# Pairing with Leu92: substitutions on a small binder for a bacterial protein's edge strand

Leu92 lies in the middle of a strand, Gly90 to Ile94, in the target, the UPF0102 protein D6728_19740. Its backbone is free to pair with a strand from a partner, and its side chain belongs to a greasy patch that includes Leu166 and Leu168 on a neighboring strand. A binder for this site therefore has two jobs: to extend the sheet and to cover the patch.

Target sequence: MVVFHPLSQSYQEALPVKSRDSQKHRRQSLAIGEWGEAIVARWLECQGWEILHRRWHCRWGELDLVAISPQTLAFVEVKTRGSSNWDAGGLLAITPQKQAKLQQAAELFLSEHPQFAEFPCRFDAAIVCHRPLPRSQPPAVSSVIPAQISLGEPFVLANRQWRFQLYLESAFDAVD

The starting design was a 63-residue minibinder.

Starting design: QKIIKFRFDVKSPEEMKEKIKILLEYVKENGNSIIVIFPLKGTIYIAKLSPDSKDFPFDIDDL

A model of the two together, with the target as the first chain:
Amino acid sequence: MVVFHPLSQSYQEALPVKSRDSQKHRRQSLAIGEWGEAIVARWLECQGWEILHRRWHCRWGELDLVAISPQTLAFVEVKTRGSSNWDAGGLLAITPQKQAKLQQAAELFLSEHPQFAEFPCRFDAAIVCHRPLPRSQPPAVSSVIPAQISLGEPFVLANRQWRFQLYLESAFDAVD
Amino acid sequence: QKIIKFRFDVKSPEEMKEKIKILLEYVKENGNSIIVIFPLKGTIYIAKLSPDSKDFPFDIDDL
């Protein structure tokens, strides 16, 4: 006998927002931060996650990525850093004010998506770095994010060199 | 294959700078990158330190 959970069926109805975000990527180029978020999103998909939202806005702020796995709902803060951070791996600082805004946005997200109310949630952080192509290389105009992304391995995208430097699970805990 | 993560409670940006210098020497000697997490006055600082990093791989004065 198979027991169905009613909440699992409602998850499927909560995902229609994805189609609107698909139309935005038809533009020929993205802002640097949007590329960084898309790179992290592709890597998460390679890890078995599904991206529920990109740049989910509310009155408290914005959640850069909302991703789900069978065990976890993750709110991912993505920092995209320029050339000065390429060799250094970059620094991400999450202030108490930013932590509070992210927590408020996540709480509102959960209130609007009650199918996730009992889902374990966490706040993750990612750093992506970019720099101009070396002058000796021919121009590269590809706007297709690689199907596979490995942490620390450089790749070319949108006439720039990119590197997904780090991904940190549970970067901070929710504050009561 | 897995990157080792370290969490260090520091009391000041000066202590964080001193710890980063020590950790960079460790990383350069061992040849493996690490992720470091510094909670400081409620802010969470996260960085990757690698063997080819400079002494201060980021502008800490922006703290």

Its third strand, Thr43 to Lys48, ran along the target strand. Ile44 and Ile46 made backbone hydrogen bonds with the target's Ile94 and Leu92, and Ile46 also covered Leu92, Leu166 and Leu168. Ile35 and Ile37, on the second strand, reached the same patch.

All of this is computed, not measured: the structures are models, and each effect reported below rests on how a structure prediction model scored the interface. Each design carried two substitutions, so an outcome belongs to the pair unless another design separates them.

## D9P and K48Q

The design with D9P, in a loop, and K48Q, on the third strand, was predicted to bind about as well as the starting design, which remained the best design so far. Position 9 had no steady target contact before or after. Lys48 had used its side chain to hydrogen-bond the backbone of the target's Gln165; Gln48 lay against Leu166 instead. Glutamine is shorter and uncharged but still polar, which may be why little changed.

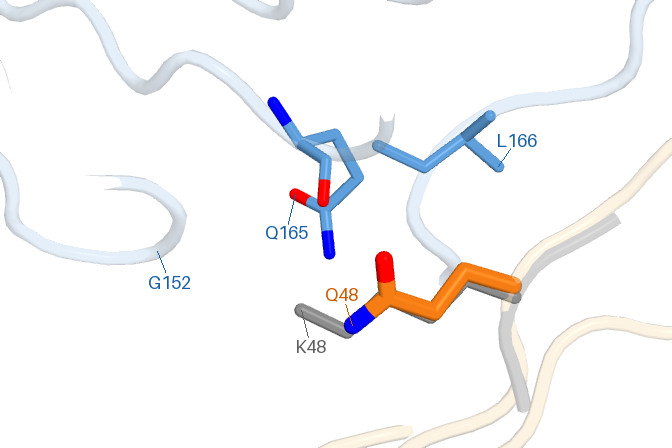
K48Q near the target's Gly152, Gln165 and Leu166, with the old side chain in gray, the new one in orange and the target in blue. Each close-up shows one of several predicted models, with close polar atoms joined by dashes; only those that persist from model to model count as bonds in the text.

## D52S and L63I

Next came D52S and L63I, both in loops, and the design was predicted to bind far worse. It was not kept. Asp52 had only brushed the target's Asp87, and Leu63 had no steady contact. The model found no placement it could trust for the new version, so there are no new contacts to read, and the old ones were too slight to explain so large a drop.

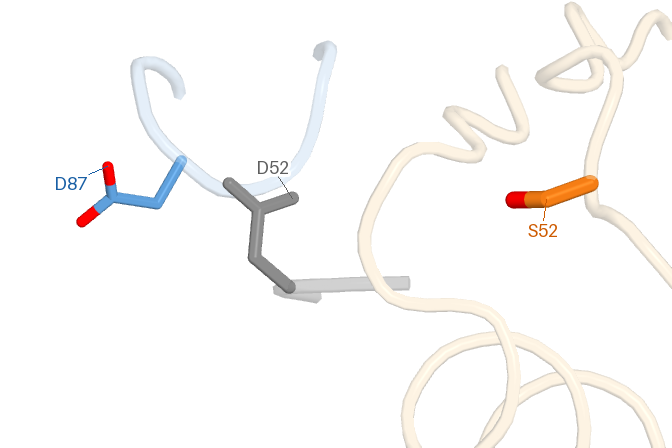
D52S near the target's Asp87, with the variant laid onto the earlier design's pose.

## I46L and D52Q

With I46L on the third strand and D52Q in its loop, the design was predicted to bind far worse, and the starting design stayed in place. Ile46 had covered Leu92, Leu166 and Leu168 while its backbone paired with Leu92. The variant had no reliable placement. Leucine is as greasy as isoleucine but branches differently, so shape may have mattered here, though D52Q could have contributed.

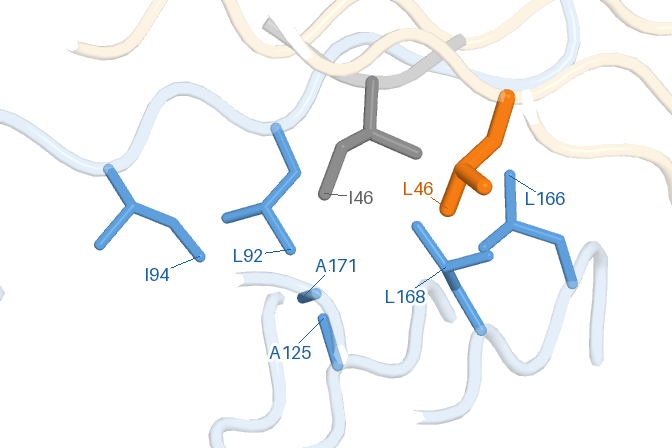
I46L near the target's Leu92, Ile94, Ala125, Leu166, Leu168 and Ala171, with the variant laid onto the earlier design's pose.

## I44T and S53D

The design combining I44T, on the third strand, with S53D, in a loop, was predicted to bind worse and was set aside. The backbone pairing between position 44 and the target's Ile94 survived. Asp53 even gained a side-chain hydrogen bond to the backbone of Gly89, where Ser53 had only grazed Asp87 and Ala88. One possible reason for the loss is that threonine is smaller and more polar than isoleucine beside a largely greasy surface.

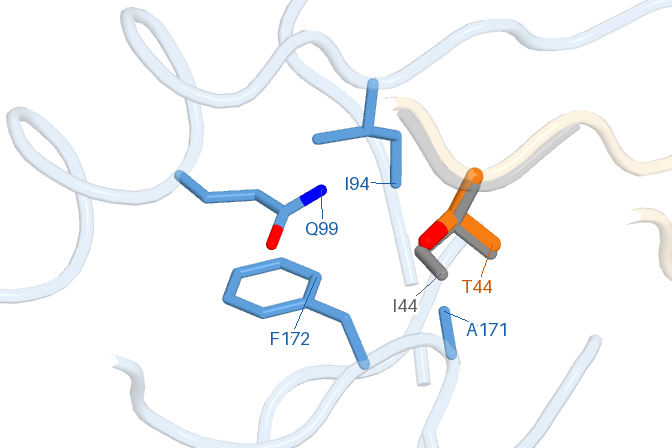
I44T near the target's Ile94, Gln99, Ala171 and Phe172, with the old binder laid onto the new pose.

## A47D and P57D

Two new acids, A47D on the third strand and P57D in a loop, gave a design predicted to bind far worse; the starting design still stood. Ala47 had lightly touched Gly90, Leu91 and Leu166, and Pro57 had done the same to Asn85 and Ala88. No trustworthy placement emerged. Negative charge next to leucines is a plausible cause, but the two acids were never separated.

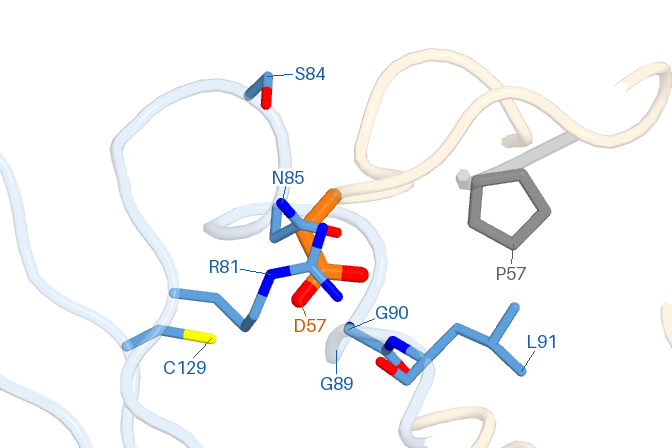
P57D near the target's Arg81, Ser84, Asn85, Gly89, Gly90, Leu91 and Cys129, with the variant laid onto the earlier design's pose.

## G42S and Y45W

G42S, in the loop before the third strand, and Y45W, on that strand, made a design that was predicted to bind worse, so neither was carried forward. Ser42 kept the backbone hydrogen bond to the target's Gln99 and added contact with Pro96. Trp45 rested on Leu91 and Ala93, just as Tyr45 had. The contacts do not explain the loss.

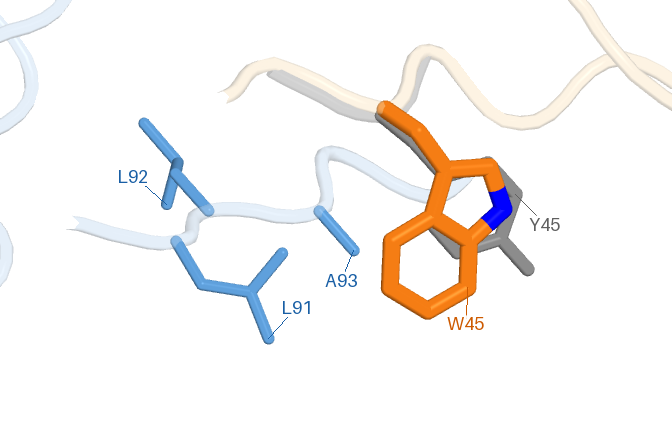
Y45W near the target's Leu91, Leu92 and Ala93.

## K5T and I44L

The design with K5T, on the first strand, and I44L, on the third, was predicted to bind better and became the best design so far. Thr5 touched Leu168 only lightly, where Lys5 had lain firmly against it. Leu44 kept the backbone pairing with Ile94 and added contact with Phe172. That extra greasy contact may account for the gain, but the share owed to K5T is unknown.

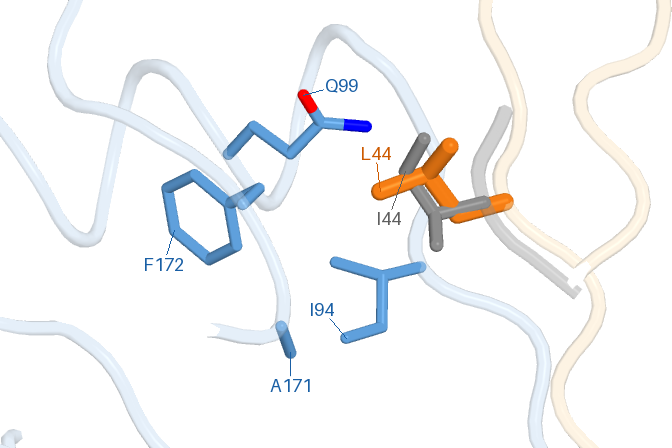
I44L near the target's Ile94, Gln99, Ala171 and Phe172.

## K48M and F56H

Built on that new best, the design with K48M, on the third strand, and F56H, in a loop, was predicted to bind far worse and was dropped. Lys48 had both hydrogen-bonded the backbone of Gln165 and rested on Leu166; Phe56 had barely met Ala88. The variant settled into no dependable placement. Methionine cannot supply the hydrogen bond that lysine's side chain made, which may be part of the cause.

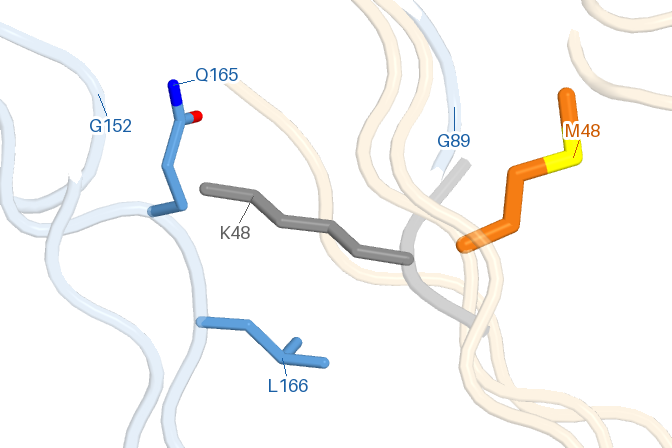
K48M near the target's Gly89, Gly152, Gln165 and Leu166.

## T5I and L44M

T5I and L44M, on the first and third strands, gave a design predicted to bind worse, and the best design so far did not change. Met44 kept its backbone pairing but exchanged Phe172 for Ala171. The whole binder shifted: Lys48 moved to Trp86 and paired with Gly90 through its backbone, and Ser53 hydrogen-bonded the backbone of Ala88, while Ile46 lost Leu166 and Leu168. That lost greasy cover may have outweighed the new contacts.

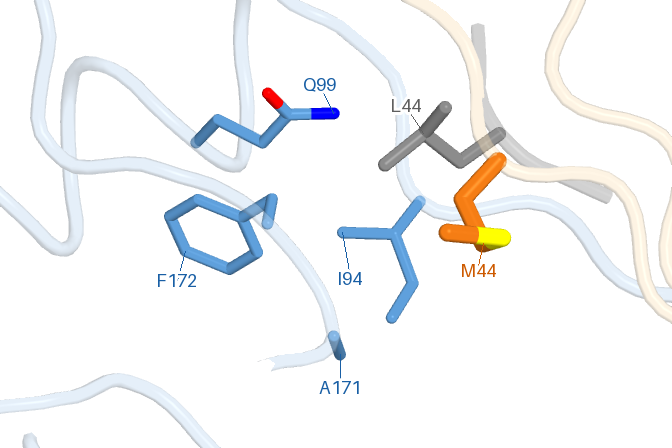
L44M near the target's Ile94, Gln99, Ala171 and Phe172.

## G42A and L44M

When L44M was paired with G42A in the loop, the design was again predicted to bind worse and was not adopted. Ala42 retained the backbone hydrogen bond to Gln99 and gained contact with Pro96. Met44 retained its pairing with Ile94 but lost Phe172. Methionine is more flexible than leucine, which may make it a poorer fit; it had now appeared in two weaker designs, each with a different partner.

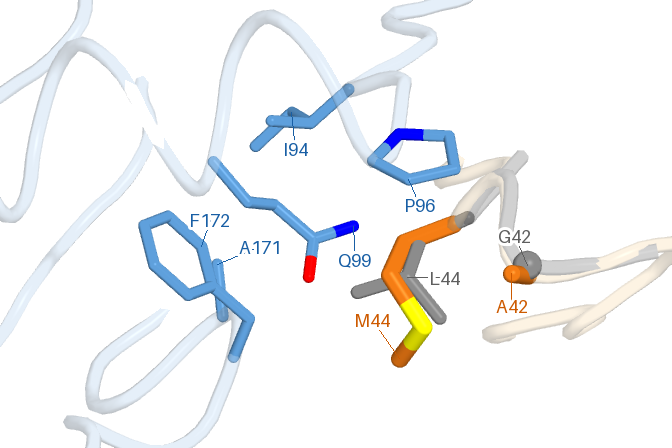
G42A and L44M near the target's Ile94, Pro96, Gln99, Ala171 and Phe172.

## I46V and P57K

I46V on the third strand and P57K in its loop produced a design predicted to bind far worse, leaving the best design so far as it was. Val46 still paired with Leu92 through its backbone but no longer covered Leu92, Leu166 or Leu168, and Lys57 lost Pro57's contact with Ala88. The binder shifted, and Phe56 now met Gly89 and Gly90. Valine is smaller than isoleucine, which may explain the uncovered patch.

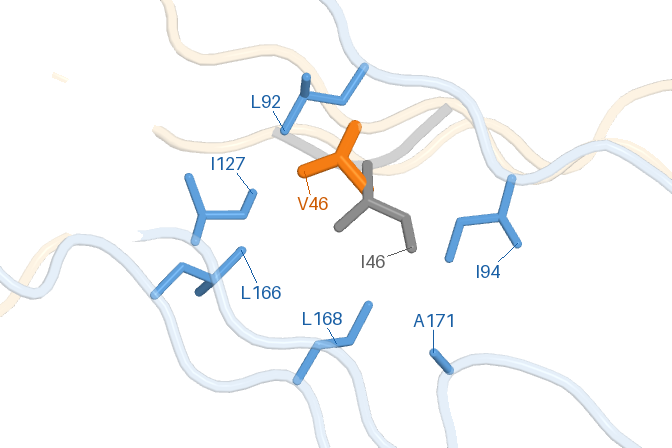
I46V near the target's Leu92, Ile94, Ile127, Leu166, Leu168 and Ala171.

## G42V and I46L

The design joining G42V, in the loop, to I46L, on the third strand, was predicted to bind far worse and went no further. Gly42 had made its backbone hydrogen bond to Gln99, and Ile46 its contacts across the patch. The model was not confident in any placement. I46L had now failed to give a settled model with two different partners, though valine's bulk at position 42 might also have interfered.

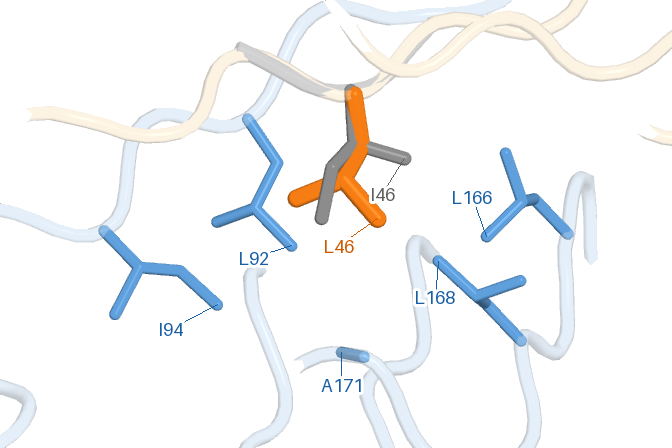
I46L near the target's Leu92, Ile94, Leu166, Leu168 and Ala171, with the variant laid onto the earlier design's pose.

## K41F and L63V

K41F and L63V, both in loops, left the design predicted to bind about equally well, so the best design so far was retained. Phe41 grazed Pro96 as Lys41 had, and Val63 lost a faint touch on Leu91. The binder nevertheless moved: Leu44 left Phe172 for Ile94 and Ala171, Lys48 reached Trp86, and Ile46 gave up Leu166 and Leu168. Gains and losses may simply have balanced.

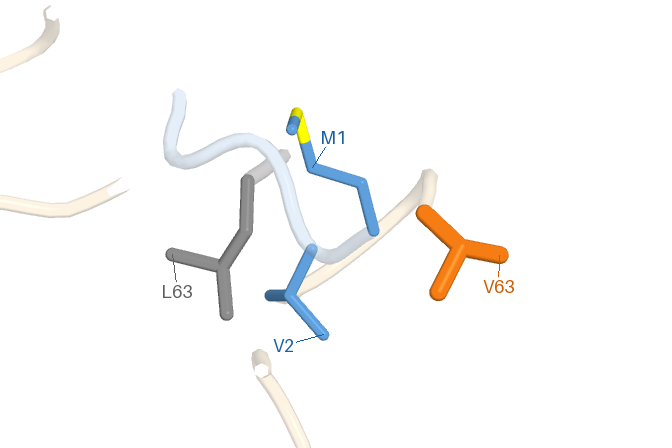
L63V near the target's Met1 and Val2, with the old binder laid onto the new pose.

## L44Y and K48Q

With L44Y and K48Q, both on the third strand, the design was predicted to bind far worse and was rejected. Tyr44 kept the backbone pairing and Phe172, and added Gln99. Gln48 lost the hydrogen bond to Gln165 and made only loose contacts. K48Q had been harmless beside D9P in the starting design, so the larger tyrosine is the likelier problem, though the background differed.

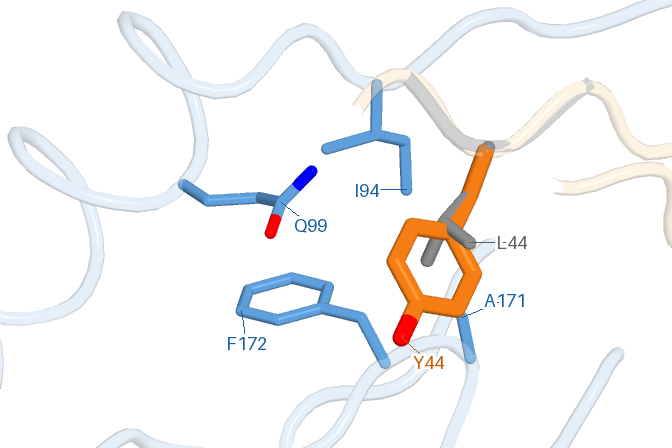
L44Y near the target's Ile94, Gln99, Ala171 and Phe172.

## I35V and A47V

I35V, on the second strand, and A47V, on the third, gave a design predicted to bind about the same, and the best design so far held its place. Val35 still rested on Leu166, Val47 lightly touched Gly90 and Leu91, and Ile46 lost Leu166. These are small exchanges between greasy side chains, consistent with a small effect.

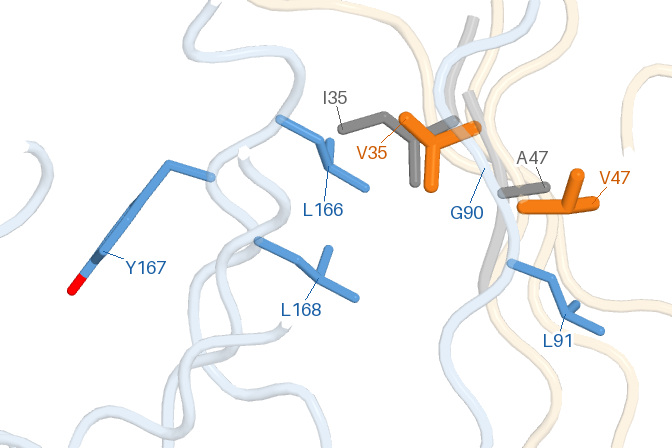
I35V and A47V near the target's Gly90, Leu91, Leu166, Tyr167 and Leu168.

## K41R and L44W

The design carrying K41R in the loop and L44W on the third strand was predicted to bind far worse and was discarded. Arg41 brushed Pro96 exactly as Lys41 had, and Trp44 preserved both the pairing with Ile94 and the contact with Phe172. Contacts alone do not explain the drop; tryptophan's size is a possible reason.

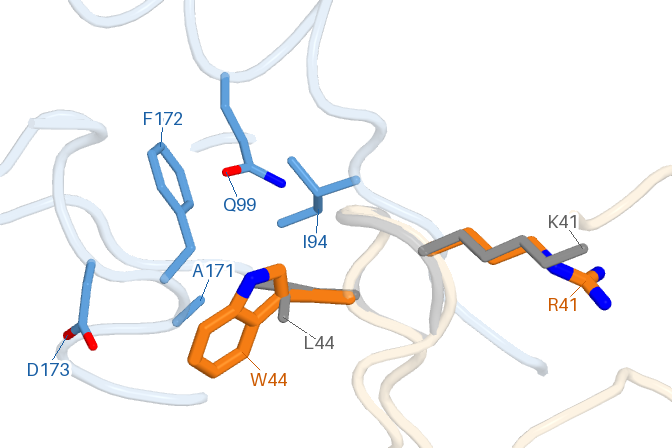
K41R and L44W near the target's Ile94, Gln99, Ala171, Phe172 and Asp173.

## T43I and P57W

T43I, at the start of the third strand, and P57W, in its loop, led to a design predicted to bind far worse, and nothing was carried over. Thr43 had rested on the target's Thr95, and Pro57 on Ala88. The model offered no firm placement to compare. Both new side chains are bulkier, which may have disturbed the fit, but which one mattered is unknown.

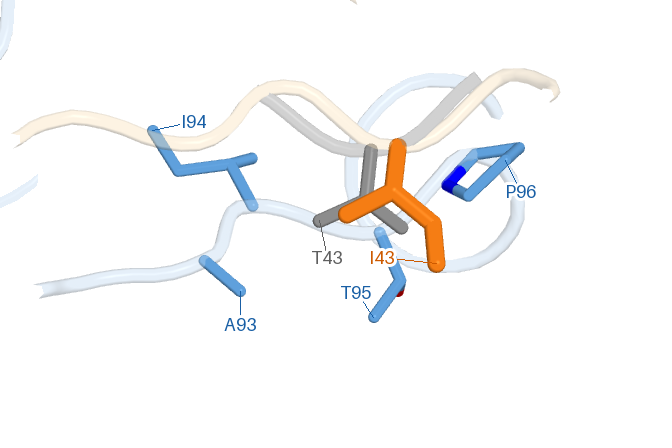
T43I near the target's Ala93, Ile94, Thr95 and Pro96.

## Y45L and P57T

Y45L on the third strand and P57T in its loop made a design predicted to bind about as well as before; the best design so far was kept. Leu45 covered Leu91 and Ala93, while Thr57 lost Ala88. In a shifted placement, Ile3 and Ile35 met Gln165 and Leu44 met Ile94, but contacts with Thr95, Phe172 and Leu166 disappeared. Leucine is greasy enough to stand in for tyrosine here.

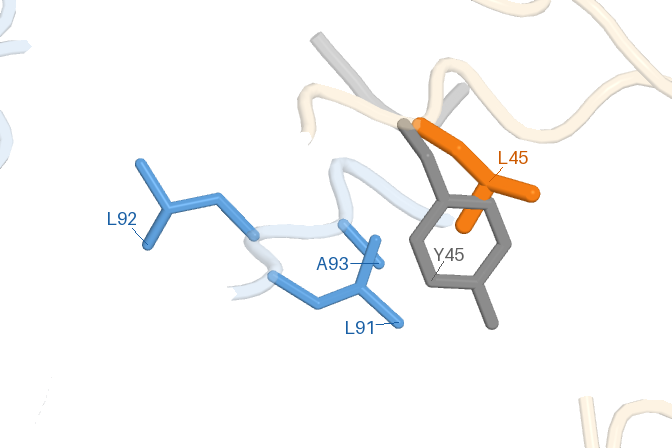
Y45L near the target's Leu91, Leu92 and Ala93.

## L23Y and A47V

L23Y, on the binder's helix, and A47V, on the third strand, gave a design that was predicted to bind better and replaced the best design so far. Position 23 touched nothing on the target before or after, and Val47 only skimmed Gly90 and Leu91. The binder shifted: Leu44 moved from Phe172 to Ile94 and Ala171, and Ile46 from Leu166 to Ile127, while Thr43 lost Thr95. A47V had made no difference beside I35V, so L23Y may have helped indirectly, but neither was tested alone.

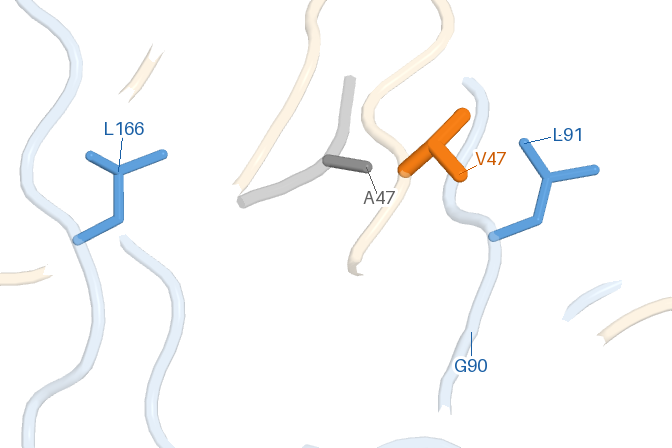
A47V near the target's Gly90, Leu91 and Leu166.

## The final design

The overall best was this last design, carrying K5T, L23Y, I44L and A47V. It was predicted to bind far better than the starting design, with a confidently modelled interface.

Final design: QKIITFRFDVKSPEEMKEKIKIYLEYVKENGNSIIVIFPLKGTLYIVKLSPDSKDFPFDIDDL

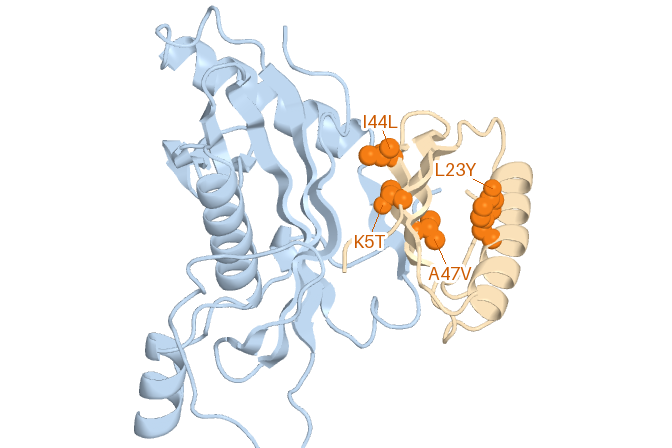
The whole final complex, with the target in pale blue, the binder in pale orange and the side chains that differ from the start as orange spheres.

## What this target wants from a binder

The predictions favored a binder strand paired with the target's Gly90 to Ile94. In the final model, positions 44, 46 and 48 all shared backbone hydrogen bonds with it. Pairing was not sufficient, however: several weaker designs kept it at position 44.

Position 44 favored a mid-sized greasy side chain, with leucine in both improved designs. Threonine, methionine, tyrosine and tryptophan all appeared in weaker ones, always with a partner. Contact with Phe172 was a poor guide, since the aromatic variants kept it and the final design did not.

Position 46 favored isoleucine. Leucine, twice, and valine came with large predicted losses, though never alone. Position 45 accepted tyrosine or leucine, both covering Leu91 and Ala93, while tryptophan appeared in a weaker design. At position 47, small and greasy was the safer choice: valine was neutral or better, and aspartate came with a large loss.

Position 48 favored a polar side chain. Lysine served throughout, and in the final model it hydrogen-bonded Gln165 and rested on Trp86. Glutamine was neutral once, and methionine coincided with a large loss. Glycine remained the best-supported choice at position 42, where serine, alanine and valine all came in weaker pairs.

At position 57, proline was favored. Aspartate, lysine and tryptophan accompanied large losses, while threonine was tolerated beside Y45L. The predictions thus advise against charge near the leucines, against oversized side chains at position 44, and against reshaping position 46. The gain that came with L23Y is also a reminder that a residue far from the interface may matter, although that effect was never isolated.